# A nanobody against a Burkholderiales copper-binding protein: substitutions at the interface

The target is a copper-binding protein from Burkholderiales, and the sequence used may be only one domain of it. The binder is a 112-residue nanobody. Both are numbered sequentially along the chains shown, so the nanobody numbers do not follow an antibody scheme.

Target sequence: MFSFFIRGLAIALLTLSTAFAQTTPIKPAASAASAPTAIEWVNGEITKLDAPRSRITLKHERIASIKMDAMTMPFKVKDKALLDGRKVGEKVQFVVRMDGGDLFITQLRSMP

Starting nanobody: EVQLVESGGGLVQAGGSLRLSCVASGIDVSRSLMAWYRQPPGNERDWVATILSGLTIYADSVKGRFTVSRDNAKNTLYLQMNSLEPEDTATYYCWDHNREIWGQGTLVTVSS

Structure prediction before any mutation:
């Protein structure tokens, strides 16, 4: 019965039962934007775009999740498609993640 | 004008400790994403640790043994290395993400 620990509900999980799953209490509080699913969209403006190197420079507001003050700096992008159709001067919102020693944009959209 | 200068490397016995310094000029370390990398002999440069504002993260191989910190008054980044192992032998480099510049490196040799 252990197959759904991950809630692979949409995908029935396999089981690796183990007493080790000892304490499988369920979820904590599930408020509207449960912390695990909260996404921090950061406002910014594209000041430089280097699609061939998968880089984008953003003048951005504070990024609270990584305690980064507002500044202008380059970011890496793992999915080059995120840069398609982007232009310098464009106001955007983005999600960033630290992966190893680098900062990566994982989501990017035009500002509404 | 923008420069990173590492120091503090040397020969140390396994189990020993060293503190590396990276003195920056032309940039403000308190406002940059800074990192330590290392290049073992004959290998590629590997990420070691990153500091941004108050956030620090470490490669799994050094977690619990290495601590990155900075002294904003001296514009200096530090890497405290404890419980050194022969596998930690490498040239250690300071990296500034915002300017995308490397220091010249400082050699650490850990003998068994």
């Amino acid at each position: 019965m252990f197959s759904f620990f991950i809630r692979g509900l949409a995908i029935a999980l396999l089981t690796l039962s183990t007493a080790f799953a000892q304490t499988t209490p369920i979820k904590p509080a599930a408020s509207a934007a449960s912390a695990p699913t909260a996404i921090e969209w950061v406002n910014g403006e594209i000041t430089k775009l280097d699609a061939p190197r998968s880089r984008i420079t953003l003048k951005h507001e504070r990024i609270a999740s990584i305690k980064m003050d507002a500044m202008t700096m380059p970011f890496k992008v793992k999915d080059k498609a995120l840069l398609d159709g982007r232009k310098v001067g464009e106001k955007v919102q983005f999600v960033v993640r630290m992966d190893g020693g680098d900062l990566f944009i994982t989501q990017l959209r035009s500002m509404p | 004008e923008v420069q990173l200068v590492e120091s503090g490397g040397g020969l140390v016995q396994a189990g020993g400790s060293l503190r590396l310094s990276c003195v920056a000029s032309g940039i403000d370390v308190s406002r940059s994403l800074m990192a330590w990398y290392r290049q073992p002999p004959g290998n590629e440069r590997d990420w070691v640790a990153t500091i941004l504002s108050g956030l620090t993260i470490y490669a799994d191989s050094v977690k619990g043994r290495f601590t990155v910190s900075r002294d904003n008054a001296k514009n200096t980044l530090y890497l405290q290395m404890n419980s050194l192992e022969p596998e930690d032998t490498a040239t250690y480099y300071c990296w500034d993400h915002n300017r995308e510049i490397w220091g010249q490196g400082t050699l650490v040799t850990v003998s068994s």

Nothing here was tested at the bench: the structures, and every gain or loss described, came from a structure prediction model.

The modelled site on the target combines strand residues (Arg55, Met71 to Pro74, Met98, Asp102 and Leu103) with loop residues (Ile66 to Asp69, Gly100 and Gly101). It is rich in methionine, with charged residues close by. In the starting nanobody, Leu33 of CDR1 sat against the target's Leu103, while Arg31 hydrogen-bonded to the backbone of the target's Ala70. In CDR2, Leu52 covered Met68, Leu55 covered Ile66 and Ile57 covered Met98. In CDR3, His97 and Asn98 rested on Met73, His97 also hydrogen-bonded to the backbone of Pro74, and Glu100 formed salt bridges with Arg53 and Arg55. Trp47, a framework residue, lay over Gly100 and Gly101.

Each mutant below was built on the best design available at that point, called the current lead. The starting nanobody was the first.

## L33S/I57K

Shown here is the nanobody carrying L33S/I57K, which was predicted to outperform the current lead in binding the target, and by a large margin. Leu33 had rested on the target's Leu103; Ser33 gave that up for only slight contact with Met68, Met71 and Met73. At position 57, in CDR2, lysine kept isoleucine's place against the target's Met98, probably because its long aliphatic stretch can lie against methionine too. The clearest gain was at a residue that had not changed: Ser53 now touched the target's Met68 and Asp69 and hydrogen-bonded to the backbone of Asp69. The two substitutions came together, so neither can be credited alone. This mutant became the current lead.

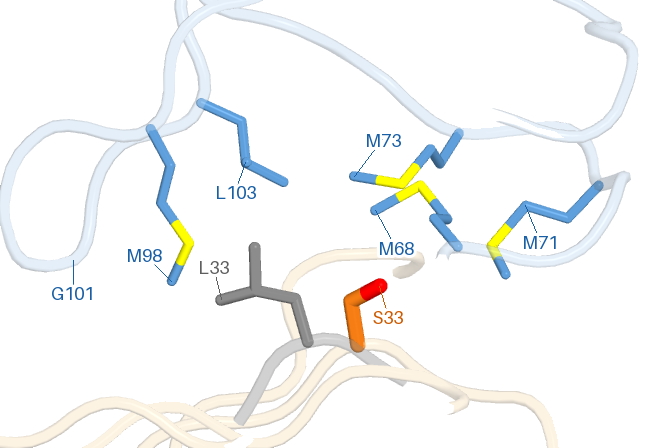
Close-up of L33S near the target's Met68, Met71, Met73, Met98, Gly101 and Leu103, with the old side chain in gray, the new one in orange and the target's residues in blue. Dashes in these pictures mark polar contacts in a single prediction; the description keeps to bonds found in a majority of the models.

## T50V/L52T

Think of T50V/L52T as a downgrade to predicted binding, and a severe one. Both residues are in CDR2. In the lead, Thr50 sat against the target's Met98, and Leu52 covered Ile66, Met68 and Met98. The model could not place the mutant reliably, so no new contacts can be read. Threonine offers less hydrophobic surface than leucine, which may have suited this greasy patch poorly, but the pair does not show which substitution did the harm. The lead stood.

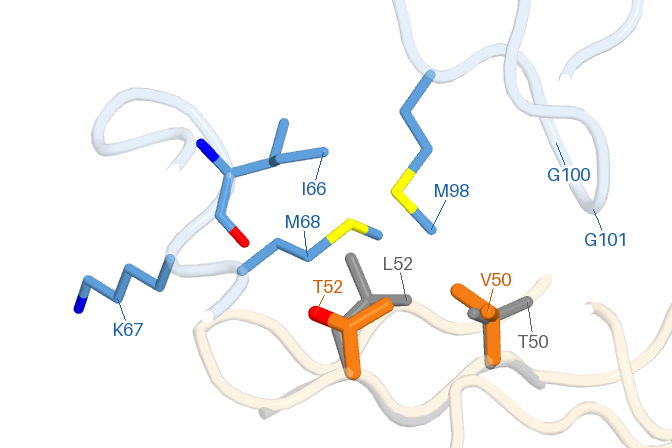
Close-up of L52T and T50V, with the mutant laid onto the earlier design's pose, near the target's Ile66, Lys67, Met68, Met98, Gly100 and Gly101.

## L55V/H97W

Should L55V/H97W be made, recognition of the target would be expected to deteriorate sharply. Leu55, in CDR2, had rested on the target's Ile66, and His97, in CDR3, on Met73. Neither contact could be traced in the mutant, whose predicted placement was unreliable. The shorter valine, the much bulkier tryptophan or both could be at fault; the contacts do not separate them. The lead was unchanged.

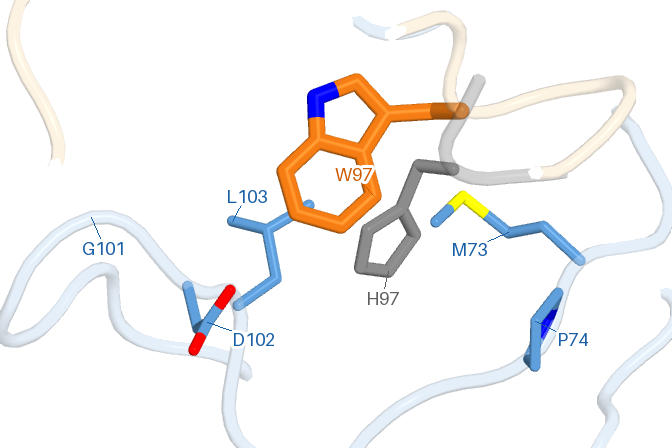
Close-up of H97W near the target's Met73, Pro74, Gly101, Asp102 and Leu103.

## S32N/T56I

In the S32N/T56I mutant, predicted recognition of the target was improved over the current lead, by a plain rather than a large step. Position 32 is in CDR1 and position 56 in CDR2. Neither Ser32 nor Thr56 had a lasting contact with the target, and neither Asn32 nor Ile56 gained one. The contacts therefore do not explain the benefit, nor do they say which substitution brought it. Both were carried forward in the new lead.

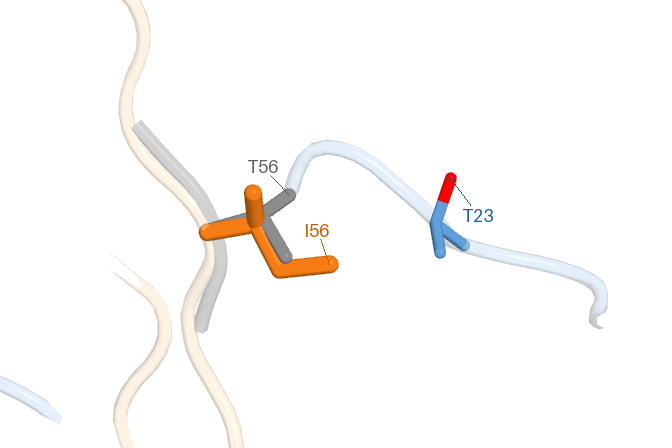
Close-up of T56I, with the old nanobody laid onto the new pose, near the target's Thr23.

## S53T/L55V

The nanobody bearing S53T/L55V was predicted to engage the target far less tightly than the current lead did. Ser53 had been touching the target's Met68 and Asp69, with a hydrogen bond to the backbone of Asp69, and Leu55 had covered Ile66. The model had no dependable position for the mutant. Threonine keeps serine's hydroxyl but adds a methyl group, while valine is shorter than leucine; either change might disturb a close fit. L55V had now appeared in two poor mutants, each time with a partner, so suspicion of it remained only that. The lead stayed in place.

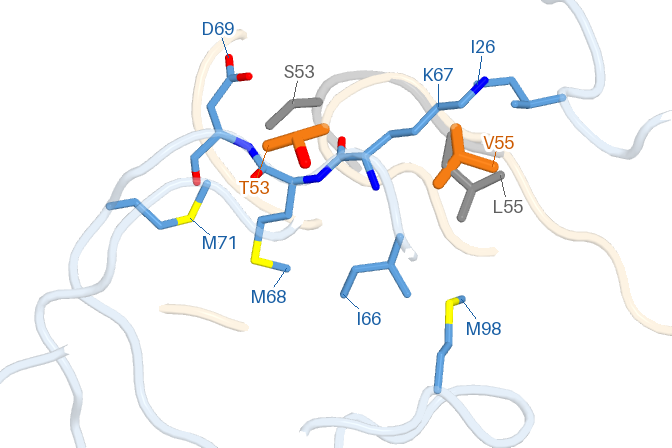
Close-up of S53T and L55V, with the mutant laid onto the earlier design's pose, near the target's Ile26, Ile66, Lys67, Met68, Asp69, Met71 and Met98.

## T50F/Y58S

The T50F/Y58S mutant's predicted binding to the target fell far below that of the current lead. Thr50 had rested on the target's Met98, whereas Tyr58, also in CDR2, had no steady contact to lose. The predicted pose was too uncertain to show where Phe50 or Ser58 would go. Phenylalanine is much larger than threonine, and a lack of room at position 50 is a reasonable inference, though a contribution from Y58S cannot be excluded. The lead was kept.

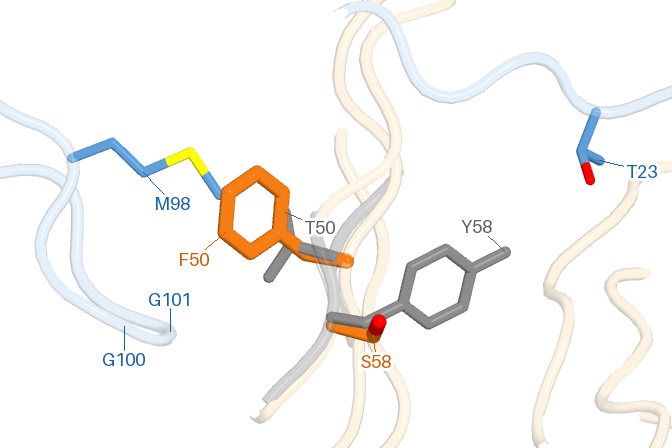
Close-up of T50F and Y58S, with the mutant laid onto the earlier design's pose, near the target's Thr23, Met98, Gly100 and Gly101.

## G54M/L55E

Next came the nanobody carrying G54M/L55E, which was predicted to underperform the current lead in binding the target by a wide margin. Here the contacts could be followed. Gly54 had made a backbone-to-backbone hydrogen bond with the target's Lys67; Met54 only grazed that residue. Leu55 had covered Ile66; Glu55 turned up against Lys67 instead. Opposite charges should suit each other there, but the new contact evidently did not make up for what was lost. Two unchanged residues suffered as well: Tyr37 no longer hydrogen-bonded to the backbone of the target's Gly101, and Leu52 came away from Met68. The damage belongs to the pair, and the lead did not change.

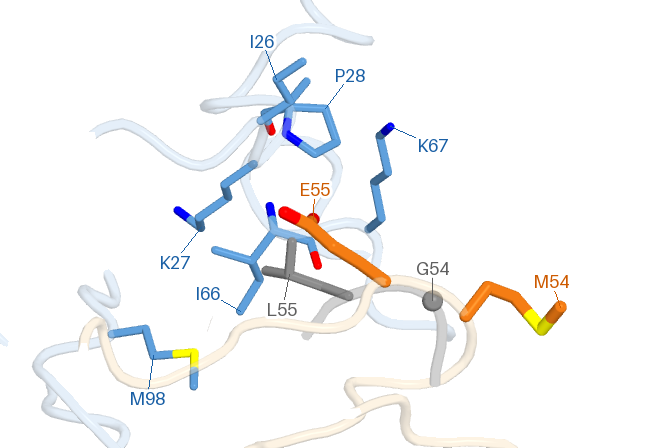
Close-up of L55E and G54M near the target's Ile26, Lys27, Pro28, Ile66, Lys67 and Met98.

## H97Y

Think of H97Y as an upgrade to predicted binding, of plain size. In the lead, His97 of CDR3 touched only the target's Met73. Tyr97 kept that contact, added Gly101 and Leu103, and hydrogen-bonded to the backbone of Gly101. Tyrosine's larger aromatic ring, with a polar hydroxyl, probably suits a surface that offers both hydrophobic side chains and exposed backbone. As the only substitution, H97Y can take the credit, and the mutant became the new lead.

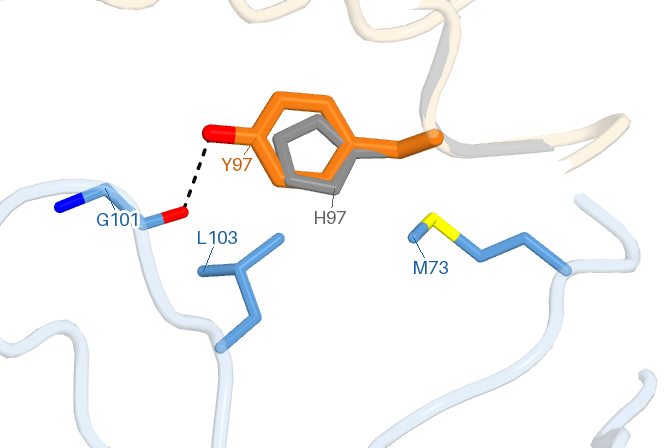
Close-up of H97Y near the target's Met73, Gly101 and Leu103.

## T50S

Should T50S be made, recognition of the target would be expected to deteriorate badly. The change is small: serine keeps threonine's hydroxyl and lacks only its methyl group. Yet Ser50 had no steady contact with the target, where Thr50 had rested on Met98, and the whole predicted pose shifted. The missing methyl was probably part of the contact with that methionine. No second substitution clouds the result, which left the lead as it was.

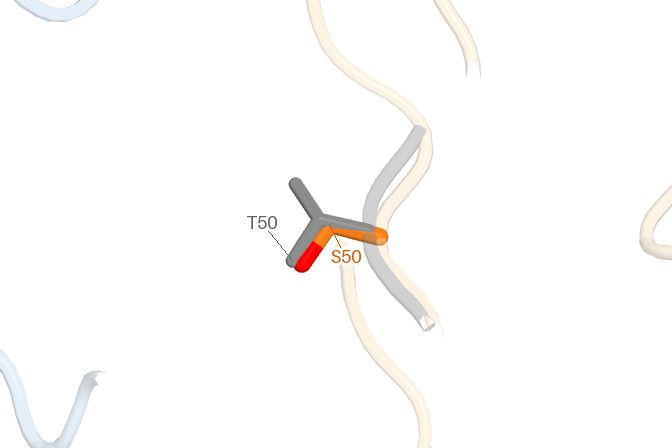
Close-up of T50S, with the old nanobody laid onto the new pose and no target residue close enough to be drawn.

## S53D

In the S53D mutant, predicted recognition of the target was much poorer than in the current lead. Ser53 had sat against the target's Met68 and Asp69 and hydrogen-bonded to the backbone of Asp69. With aspartate there, the model no longer gave a credible pose. A likely reason is repulsion, since the substitution puts a negative charge beside the target's own Asp69. This was a single change, so the predicted loss can be assigned to it. The lead was retained.

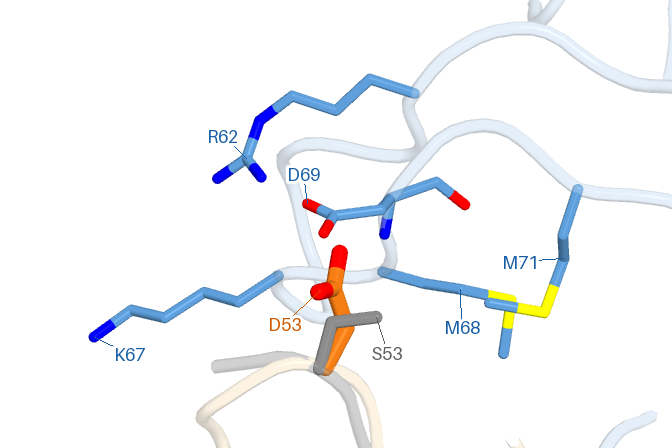
Close-up of S53D, with the mutant laid onto the earlier design's pose, near the target's Arg62, Lys67, Met68, Asp69 and Met71.

## S33Y/S53F

The nanobody bearing S33Y/S53F was predicted to engage the target far less tightly than the current lead did. Ser33 had made only slight contact with three methionines, and Tyr33 did more: it rested on the target's Met68 and hydrogen-bonded to the backbone of Lys67. Phe53, however, kept only the contact with Asp69, losing Met68 and serine's hydrogen bond. Elsewhere, Leu52 left Met68, Gly54 lost its backbone hydrogen bond with Lys67, and Tyr97 left Met73. Two bulky aromatic residues probably disturbed the neighboring contacts, but their effects cannot be separated. The lead remained.

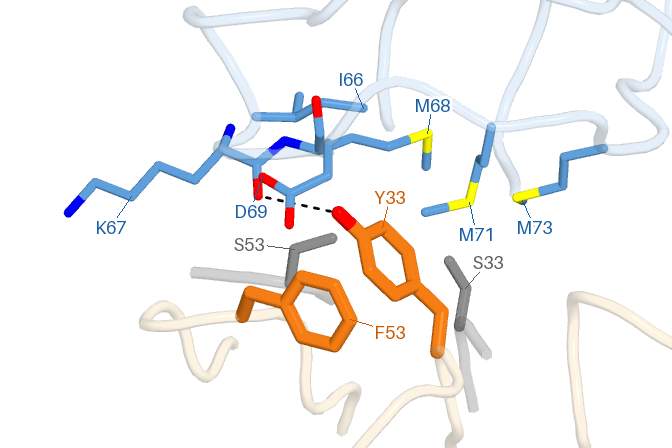
Close-up of S53F and S33Y near the target's Ile66, Lys67, Met68, Asp69, Met71 and Met73.

## L52W/G54W

The L52W/G54W mutant's predicted binding to the target fell well short of the current lead's. Leu52 had covered the target's Ile66 and Met68, and Gly54 had held Lys67 through its backbone. No reliable arrangement emerged with two tryptophans in CDR2. Their bulk is the likeliest problem, above all where glycine had no side chain at all, though the pair leaves their shares unknown. The lead was untouched.

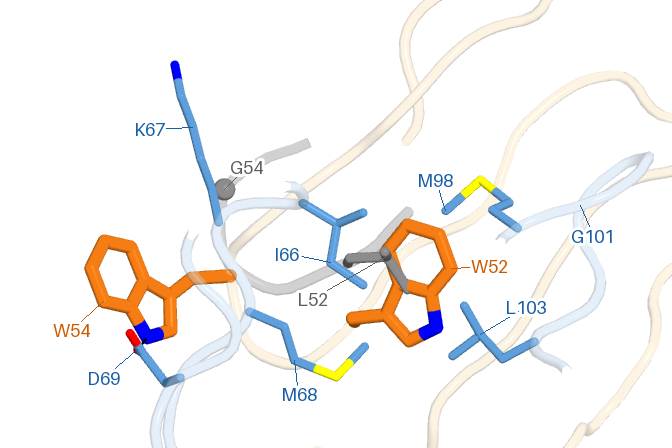
Close-up of L52W and G54W near the target's Ile66, Lys67, Met68, Asp69, Met98, Gly101 and Leu103.

## T50R

Then there was the nanobody carrying T50R, which was predicted to underperform the current lead in binding the target, again by a large margin. Thr50 had rested on the target's Met98, and no trustworthy pose showed what Arg50 would do instead. Arginine is both longer than threonine and charged, a doubtful match for a methionine contact. The substitution was made alone, so the predicted loss is its own. The lead held.

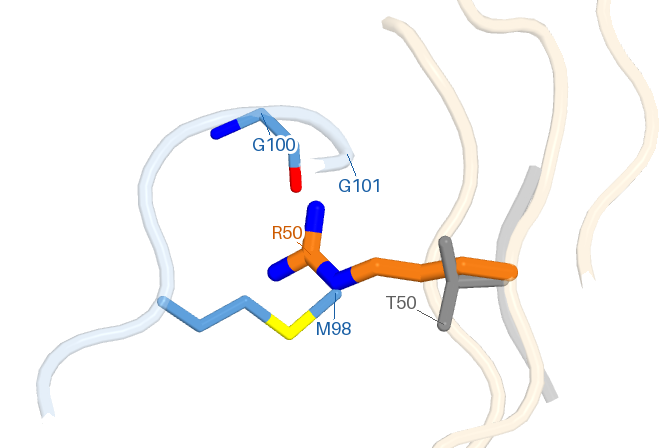
Close-up of T50R, with the mutant laid onto the earlier design's pose, near the target's Met98, Gly100 and Gly101.

## T50F/Y97R

Think of T50F/Y97R as a steep downgrade to predicted binding. It put at risk Thr50's contact with the target's Met98 and everything Tyr97 did: its contacts with Met73, Gly101 and Leu103, and its hydrogen bond to the backbone of Gly101. The model could not settle the mutant on the target. Arginine lacks tyrosine's aromatic ring, which may matter, but Phe50 could be equally to blame. The lead carried on.

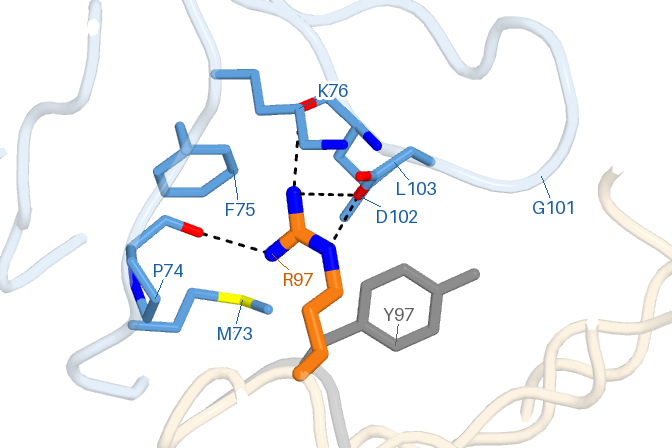
Close-up of Y97R near the target's Met73, Pro74, Phe75, Lys76, Gly101, Asp102 and Leu103.

## L52F/Y97W

Should L52F/Y97W be made, recognition of the target would be expected to worsen greatly. Leu52 had lain against the target's Ile66 and Met68, and Tyr97 against Met73, Gly101 and Leu103. Both replacements are hydrophobic, yet the predicted pose could not be relied on. Both are also larger than the originals, so crowding is plausible, though it cannot be pinned to one position. The lead was not replaced.

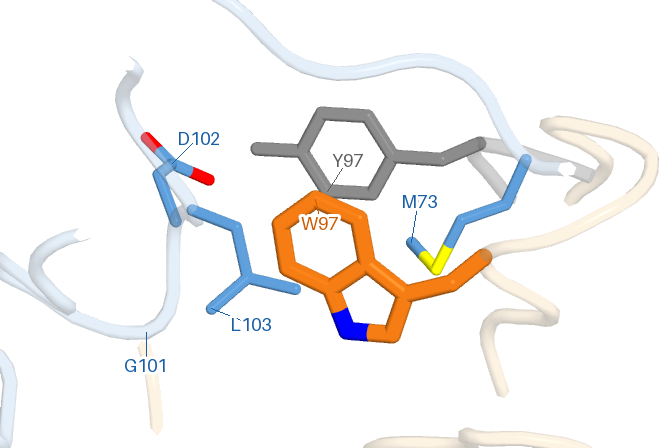
Close-up of Y97W near the target's Met73, Gly101, Asp102 and Leu103.

## L52P/S53A

In the L52P/S53A mutant, predicted recognition of the target was far poorer than in the current lead. Leu52 had covered the target's Ile66 and Met68, and Ser53 had hydrogen-bonded to the backbone of Asp69. Alanine has no hydroxyl with which to make that bond, and proline is more rigid than leucine. Since the model found no convincing pose, the fault cannot be divided between them. The lead was unchanged.

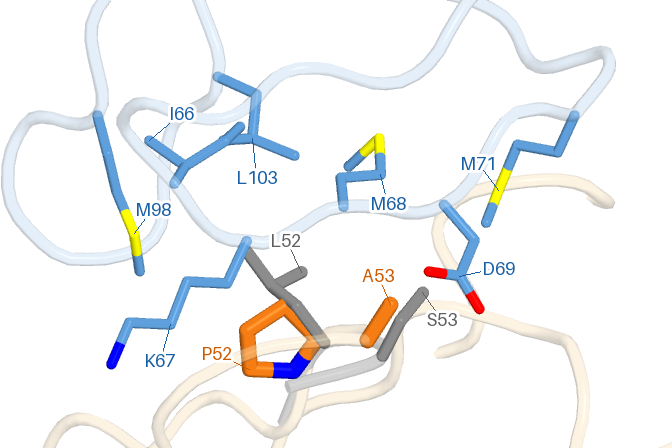
Close-up of L52P and S53A, with the mutant laid onto the earlier design's pose, near the target's Ile66, Lys67, Met68, Asp69, Met71, Met98 and Leu103.

## The best design

The best design was the H97Y mutant, which also carried L33S, I57K, S32N and T56I. It was predicted to bind far better than the starting nanobody, with a confident interface.

Final nanobody: EVQLVESGGGLVQAGGSLRLSCVASGIDVSRNSMAWYRQPPGNERDWVATILSGLIKYADSVKGRFTVSRDNAKNTLYLQMNSLEPEDTATYYCWDYNREIWGQGTLVTVSS

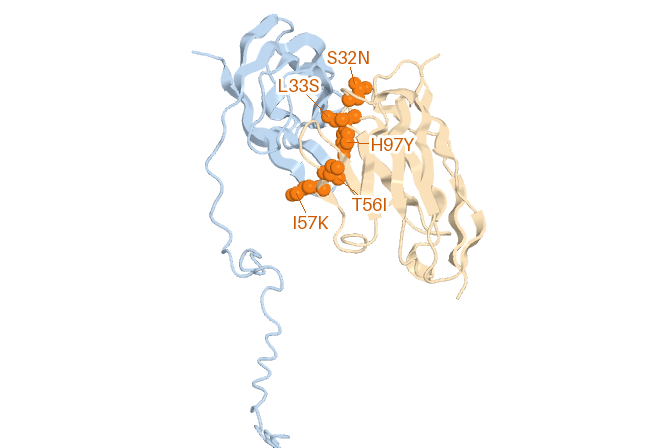
The whole final complex, with the target in pale blue, the nanobody in pale orange, and the side chains that differ from the start as orange spheres.

## What this target wants from a binder

The predictions favor a CDR2 that fits closely over the target's methionine-rich surface. Position 50 calls for threonine, small but with a methyl group to meet Met98: serine and arginine each failed alone, and valine and phenylalanine failed in pairs. Position 53 favors serine, which can hydrogen-bond to the backbone of Asp69. Aspartate failed there alone, and threonine, phenylalanine and alanine failed in company.

Leucine looks best at 52 and 55, against Ile66 and, for Leu52, Met68. Every replacement tried at either position was predicted to be much worse, but always alongside another change, so this is a strong hint rather than an isolated result. The same caution applies to Gly54, whose backbone bonds with Lys67. Lysine at 57 is compatible with Met98.

In CDR3, tyrosine is favored at 97, where it reaches Met73, Gly101 and Leu103; tryptophan and arginine appeared there only in failed pairs. Glu100, never varied, forms a salt bridge with the target's Arg55 in the final model, while the framework residues Tyr37 and Trp47 engage Gly100 and Gly101. Serine at 33, asparagine at 32 and isoleucine at 56 belong to the best design, though their separate contributions are unknown.

What the predictions advise against is negative charge at 53, and arginine or even a slight trimming at 50. More tentatively, they also disfavor extra bulk in the middle of CDR2.